# Design review: a nanobody against Ephrin type-B receptor 3

The target was the Eph ligand-binding domain of Ephrin type-B receptor 3 from Xenopus laevis.

Target sequence: EETLMDTKWTTSELAWVAYPDSGWEEVSGYDEASNPIRTYQVCNVRDSNQNNWLRTQFIPRQDVQRVYVELKFTVRDCNSLPNLRGSCKETFNFFYYESDSDSASADSPFWMENPYIKVDTIAPDESFSRRDSGRVNTKIRSFGPISRAGFYLAFQDLGACVSLISVRVFFKKCPRTTA

Starting nanobody, numbered sequentially along the chain: EVQLLESGGGEVQPGGSLRLSCAASGFTLSTYYMSWYRQAPGKQREWVSTILTDGRTLYAESVKGRFTISRDNAKNTLYLQMSSLRAEDTAVYYCAAEIAPASGIFIIDPLLMFYWGQGTLVTVKP

Structure prediction before any mutation:
């Protein structure tokens, strides 16, 4: 494994792009060894019509074709939340977008599936959801083949209470003995 | 039936000391991450300090060396000993409880707090 990006590498702000501004917010924390970490979270469960997007910085591809992403996150069980008035969710969506340059902005590309490519819907372990809201989940997803100079990751919340604790992007070295 | 009751706030001169208390009922305080937050007029709620279930303590940089968080498990009570108080420490102080995740990770986020107290006012007069 070789790591392309890991949110645990920095003690400064991540400076990812959120749309709208009322959605995902960057929040500080500490890991199990009391090292500072930077996270993103959203919890607009009392509001309707939520469509909150978060996009990473541009991640250079470094000639890899398949990318692995480790997500560590929490999701609050909707039954544990007081005074719900909106449609509460317990999942969020994971996307990527390839680009030949670091050209994405708040207005481009549009915040939607196509041009963003959905990788998966990310859900907590069901046993955690029933017994211990706030437990940290770890999920690994992959996407590819990719061929452009780099890519962005994006996360979409439709009305859940999510803390995205860490994101690690890596690749696996596979020998190419034949072509 | 879960309740967090803060007490000990008041007026104090710069350089003075106060001890805040937060009595918990309806749950066992030592099994939660217990935090103090504060909110000055016109400002957002700010994290001050946390004591973890294993006894480790964490502090905001602005209070490190001046404030000490502790708990008394027999009394089910959280404390914040404040010393060398400054004008910028004037705020309503809240205690809060979060379910401690098995990972041992602590996130500074008031939205993760499961229970909140009603607050106690600390005023540092010039």
């Amino acid at each position: 494994e070789e790591t392309l990006m890991d949110t645990k590498w920095t003690t400064s702000e991540l400076a990812w792009v959120a749309y709208p501004d009322s959605g995902w917010e960057e929040v500080s924390g500490y890991d199990e060894a009391s090292n500072p970490i930077r996270t993103y979270q959203v919890c607009n469960v009392r509001d309707s019509n939520q469509n909150n997007w978060l996009r990473t910085q541009f991640i250079p591809r470094q000639d890899v074709q398949r990318v692995y992403v480790e997500l560590k996150f929490t999701v609050r069980d909707c039954n544990s939340l007081p005074n719900l008035r909106g449609s509460c969710k317990e999942t969020f969506n994971f996307f990527y977008y390839e680009s030949d340059s670091d050209s994405a902005s708040a207005d481009s590309p549009f915040w939607m599936e196509n041009p963003y490519i959905k990788v998966d819907t990310i859900a907590p372990d069901e046993s955690f959801s029933r017994r211990d809201s706030g437990r940290v989940n770890t999920k690994i997803r992959s996407f590819g083949p990719i061929s452009r100079a780099g890519f962005y990751l994006a996360f979409q919340d439709l009305g859940a209470c999510v803390s995205l604790i860490s994101v690690r992007v890596f690749f696996k070295k596979c020998p190419r003995t034949t072509a | 039936e879960v309740q967090l009751l803060e007490s000990g706030g008041g007026e104090v001169q710069p350089g003075g000391s106060l001890r805040l208390s937060c009595a918990a009922s309806g749950f066992t305080l030592s099994t939660y991450y217990m935090s103090w937050y504060r909110q000055a007029p016109g400002k957002q709620r700010e994290w001050v300090s946390t004591i973890l279930t294993d006894g480790r303590t964490l502090y905001a940089e602005s209070v490190k060396g001046r404030f000490t968080i502790s708990r008394d498990n027999a009394k089910n009570t959280l404390y914040l000993q404040m010393s060398s108080l400054r004008a910028e420490d004037t705020a309503v102080y809240y205690c809060a409880a979060e379910i401690a995740p098995a990972s041992g990770i602590f996130i500074i986020d008031p939205l993760l707090m499961f229970y909140w107290g009603q607050g106690t006012l600390v005023t540092v007069k010039p």

All structures and changes in binding reported here were predicted by computation, and none was measured.

## CDR3 beside target R76 and S28

The first mutant made the replacement F114→D in the binder's CDR3, where phenylalanine had rested against target R76. It was expected to strengthen the complex, and it became the parent sequence. The aspartate formed a salt bridge with R76, while binder W47 lost contact with target Y30. A carboxylate plausibly suited the arginine better than a wholly nonpolar ring, though this did not show that a charge was required.

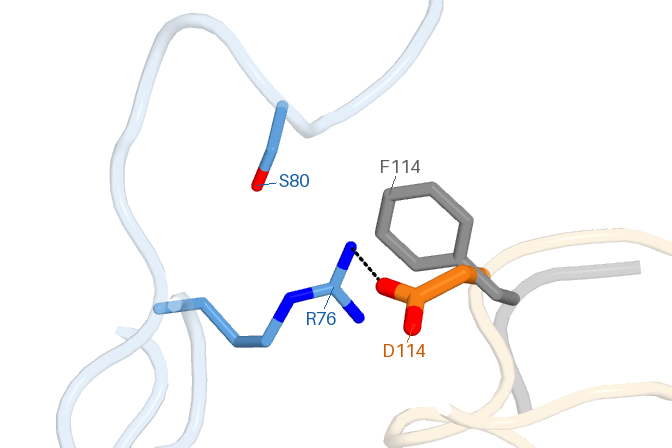
Binder F114→D near target R76 and S80, with the old side chain gray, the new one orange and target residues blue. Throughout, dashed lines are the polar contacts of just the one model drawn; the description keeps to bonds found in a majority of the models.

I108→P replaced a binder isoleucine that touched target S28 and Y30 and shared a backbone hydrogen bond with S28. The predicted effect was neutral, and the parent sequence stayed. Proline, which has no amide hydrogen, gave up that bond and lay against target V27 and S28. New contacts elsewhere, including binder R56 with target A33, may have compensated.

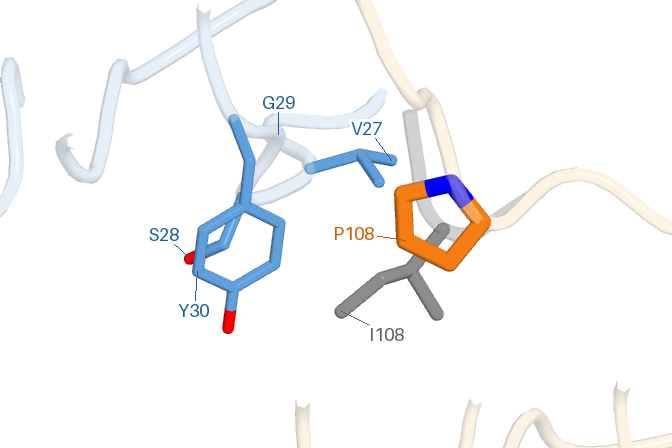
Binder I108→P beside target V27, S28, G29 and Y30.

## CDR2 and the flanks of CDR3

The next mutant combined L58→F in CDR2 with D109→S in CDR3. The leucine had touched target Y30, and the aspartate target Q41. With both replacements, binding was likely to be better, and both were carried forward. Binder F58 reached target S34 as well as Y30, and S109 hydrogen-bonded to target Q41. A broader ring or a small hydroxyl partner for the amide could each have helped, but neither was tested alone.

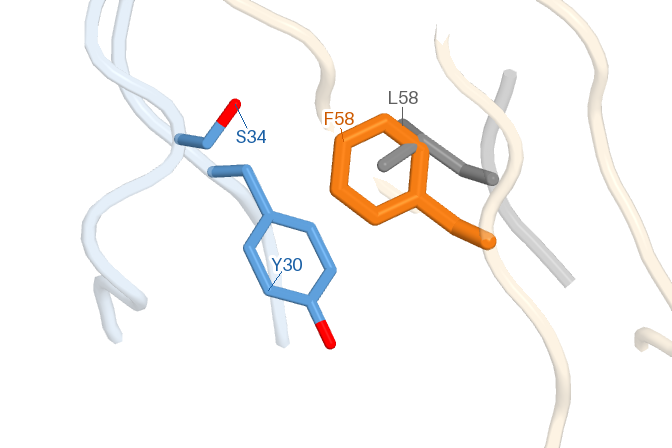
Binder L58→F beside target Y30 and S34.

D114→Y changed a binder aspartate that, in the model of this parent sequence, no longer held a steady target contact. Predicted recognition of the target was about equal to the parent's, so aspartate remained. The tyrosine lay against target D132 and hydrogen-bonded to its backbone. The position apparently could do without a negative charge when another contact was available.

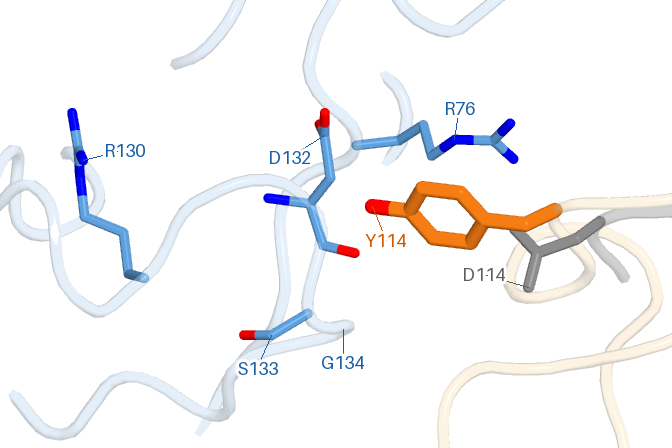
Binder D114→Y with target R76, R130, D132, S133 and G134.

A100→P altered a CDR3 alanine with no persistent contact on the target. With proline in place, the binder was predicted to bind about as well, and the replacement was not kept. Its backbone hydrogen-bonded to target S133, and binder Y32 and I99 met target R130. Binder L111, however, let go of target Q41 and R76, so gains and losses may have cancelled.

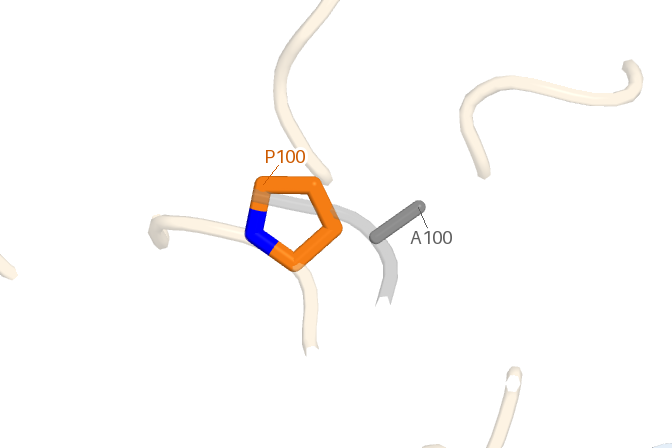
Binder A100→P, with no target residue near enough to be drawn.

In CDR2, R56→F removed an arginine that hydrogen-bonded to target S34 and the backbone of target E32. The complex was expected to be about as strong as before, and arginine was retained. Phenylalanine simply leaned on S34. The hydrogen bonds may have been worth little overall, as is common where water competes for the same groups.

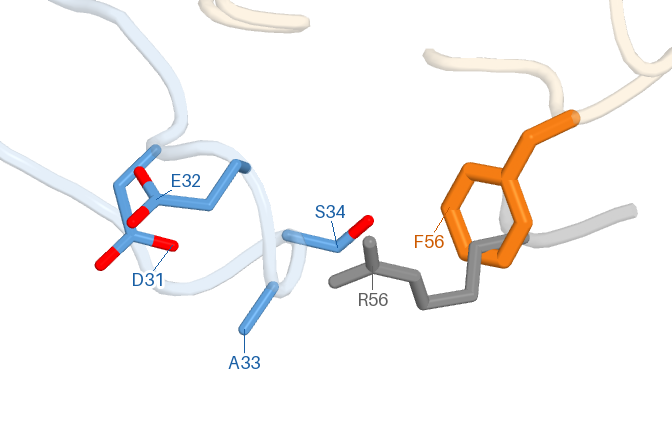
Binder R56→F beside target D31, E32, A33 and S34.

## The CDR3 stretch along target S28 to Y30

F106→Y and I107→Q were made together. Binder F106 had met target Y30 through both packing and a backbone hydrogen bond, while I107 had touched target I37 and I165. The computed verdict was a loss, and the pair was dropped. Tyrosine kept the backbone bond but not the packing. Glutamine stayed against I165 and hydrogen-bonded to target T39 and S163, while binder L111 came away from target Q41, C43 and R76. This mutant alone could not assign the cost to either replacement.

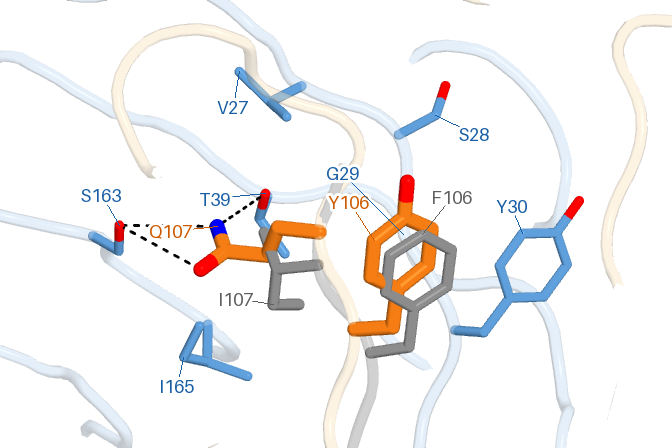
Binder F106→Y and I107→Q with target V27 to Y30, T39, S163 and I165.

I108→W enlarged a binder residue that lay against target S28 and paired with its backbone. With this replacement, binding was likely to be far poorer, so isoleucine stayed. Tryptophan preserved the backbone bond and spread over target S28, G29 and Y30, but binder F106 lost its packing with target Y30, as did binder I107 with target I37. The bulky indole probably made its contacts at its neighbours' expense.

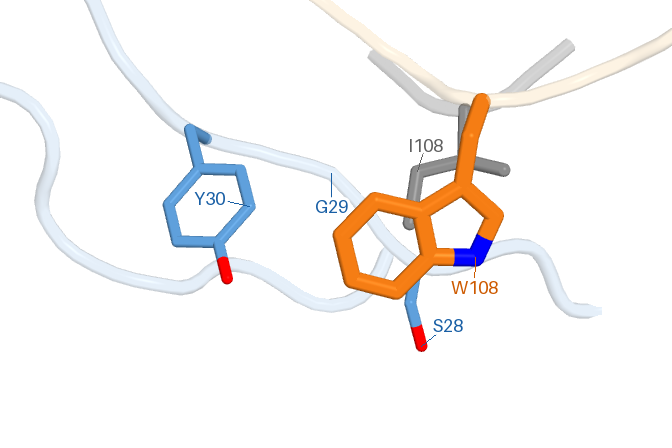
Binder I108→W beside target S28, G29 and Y30.

I107→Q was then made alone, again replacing the isoleucine that touched target I37 and I165. Modelled recognition roughly matched that of the parent sequence, which was kept. Glutamine again bonded to the hydroxyl-bearing target residues T39 and S163, perhaps an even trade for nonpolar packing. The earlier double mutant's loss therefore pointed to F106→Y, either by itself or in combination with the glutamine.

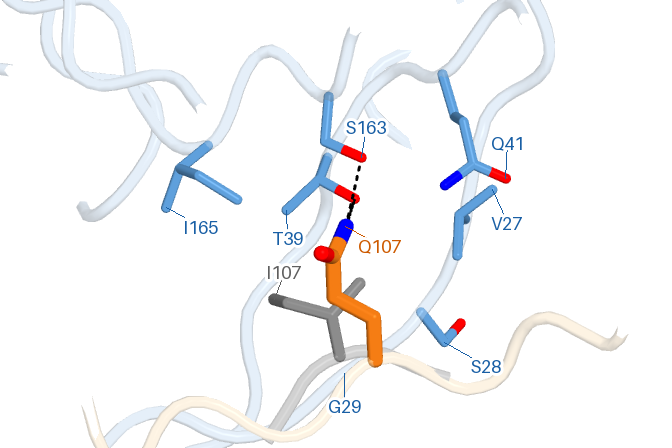
Binder I107→Q with target V27 to G29, T39, Q41, S163 and I165.

F106→L exchanged the binder ring lying on target Y30, at a position also backbone-bonded to that residue. With leucine in place, the binder was predicted to bind better, and this mutant became the parent sequence. Leucine kept both interactions, while binder A102 and S103 gained contact with target R135 and S103 bonded to the backbone of target G134. A smaller side chain may have let CDR3 settle against that target loop.

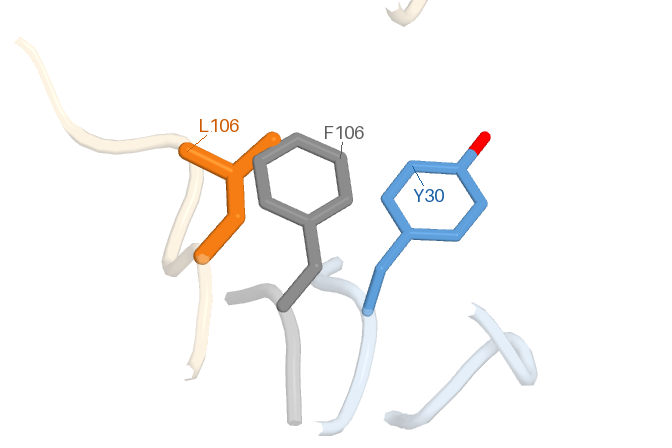
Binder F106→L beside target Y30.

L106→T shortened the same binder residue, which had both side-chain and backbone contact with target Y30. It was expected to leave binding essentially unchanged, and leucine was retained. Threonine made both contacts too, although binder I108 lost touch with Y30. Modest size seemed to matter more here than strong hydrophobicity.

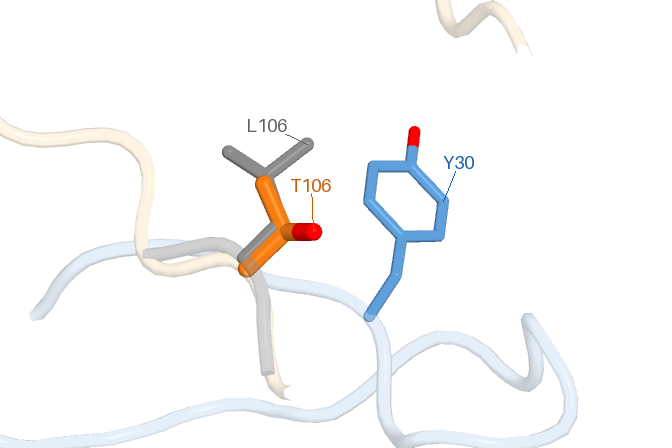
Binder L106→T beside target Y30.

## Binder position 58 and the wider CDR3 surface

One mutant paired F58→M with A102→L. Binder F58 had covered target Y30 and S34, and binder A102 had touched target R135 while sharing a backbone hydrogen bond with target S133. The prediction was a loss, and neither replacement was kept. Methionine retained the ring's partners, but leucine traded both alanine contacts for target R131 and D132. The salt bridge from binder D114 to target R76, present in this parent, also disappeared. The larger residue at 102 may have shifted CDR3, though the missing ring could also have mattered.

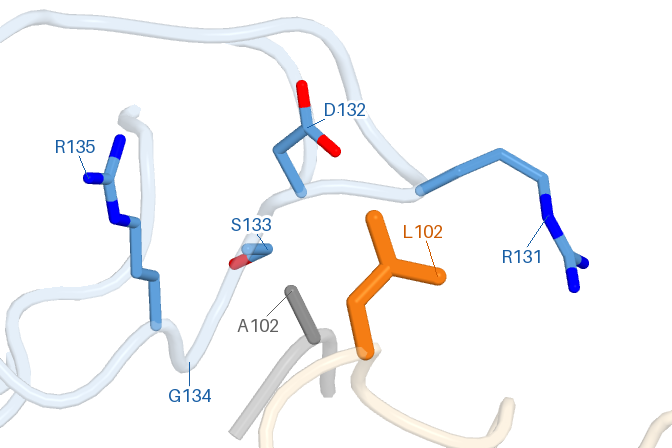
Binder A102→L beside target R131, D132, S133, G134 and R135.

F58→H and A102→R replaced the same ring on target Y30 and S34 and the same alanine beside target S133 and R135. With these two made, binding was likely to be poorer, and the parent sequence stood. Histidine still touched Y30 and S34. Arginine formed a salt bridge with target D132 but sat near the like charge of R135, and binder S103 lost its contacts with target G134 and R135. Bulk and repulsion at 102 were plausible causes, but could not be separated from the change at 58.

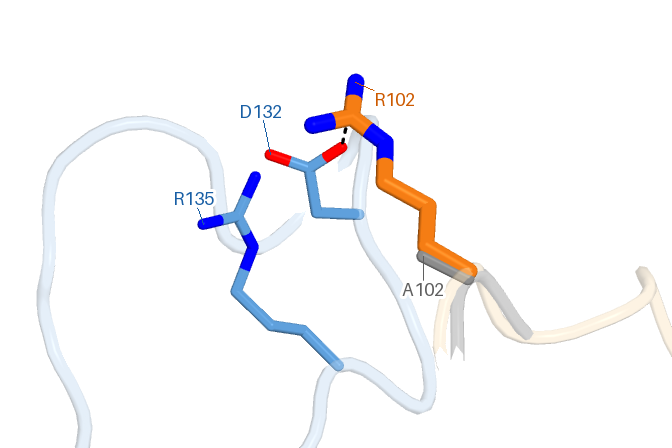
Binder A102→R near target D132 and R135, with the old binder overlaid on the new pose.

I107→T came with D114→V. In this parent, binder I107 touched target T39, while D114 paired with target R76 and rested on target P82. Predicted recognition was comparable to the parent's, and the pair was not adopted. Threonine only grazed the target strands, and valine kept just the P82 contact. Binder E98 took over the salt bridge to R76, which may have offset those losses.

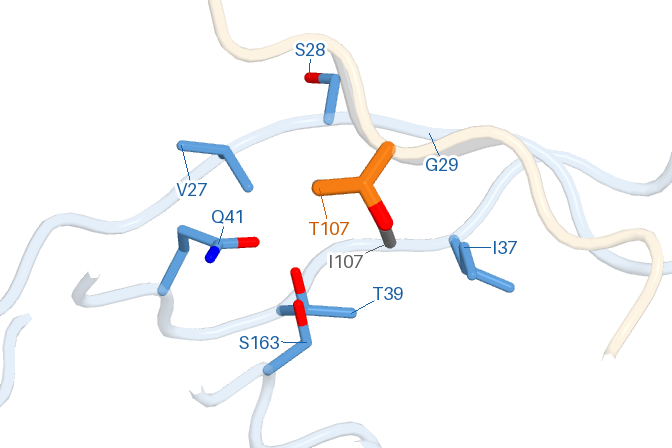
Binder I107→T with target V27 to G29, I37, T39, Q41 and S163.

F58→Y added a hydroxyl to the binder ring that contacted target Y30 and S34. With tyrosine in place, predicted binding was much the same, so phenylalanine remained. The ring stayed on Y30 and gained a hydrogen bond to S34. That gain may have been balanced by lost packing between binder L106 and Y30, and between CDR3 and target R135.

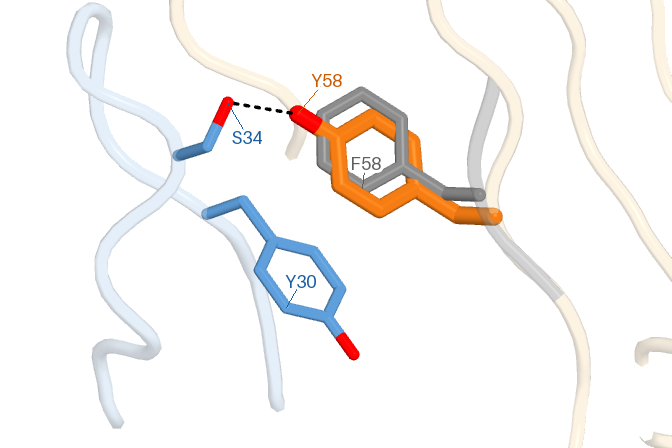
Binder F58→Y beside target Y30 and S34.

## The interface as a whole

The best design of the series carried L58→F, F106→L, D109→S and F114→D. It was predicted to bind far better than the start, with moderate confidence in the modelled interface.

Final sequence: EVQLLESGGGEVQPGGSLRLSCAASGFTLSTYYMSWYRQAPGKQREWVSTILTDGRTFYAESVKGRFTISRDNAKNTLYLQMSSLRAEDTAVYYCAAEIAPASGILIISPLLMDYWGQGTLVTVKP

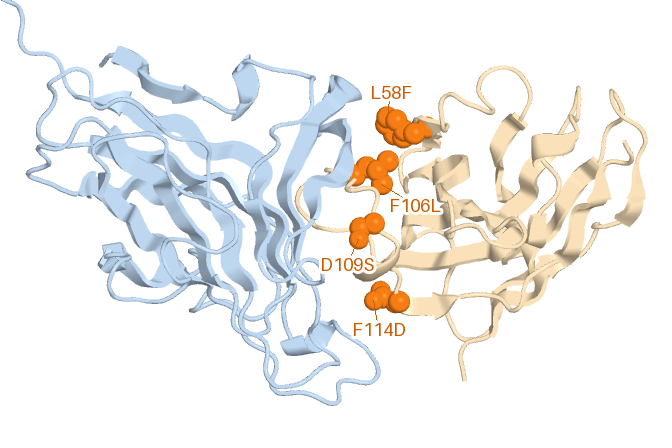
The whole final complex, with the target pale blue, the binder pale orange and side chains that differ from the start as orange spheres.

The predictions favored a binder whose residues 106 to 108 ran along target S28 to Y30 with compact side chains. Leucine or threonine suited 106 better than phenylalanine, and isoleucine or proline suited 108. Position 107 accepted either nonpolar packing or polar bonding. Binder F58 on target Y30 and S109 at target Q41 were favored as a pair, with tyrosine an equal option at 58. Near target R76, aspartate at binder 114 was preferred to phenylalanine, although its charge appeared dispensable, as did the hydrogen bonds of binder R56.

The clearest thing the predictions disfavored was tryptophan at binder 108. On the weaker evidence of double mutants, they also argued against tyrosine at 106, and for keeping a small residue at 102, beside target S133 to R135, together with a six-membered ring at 58.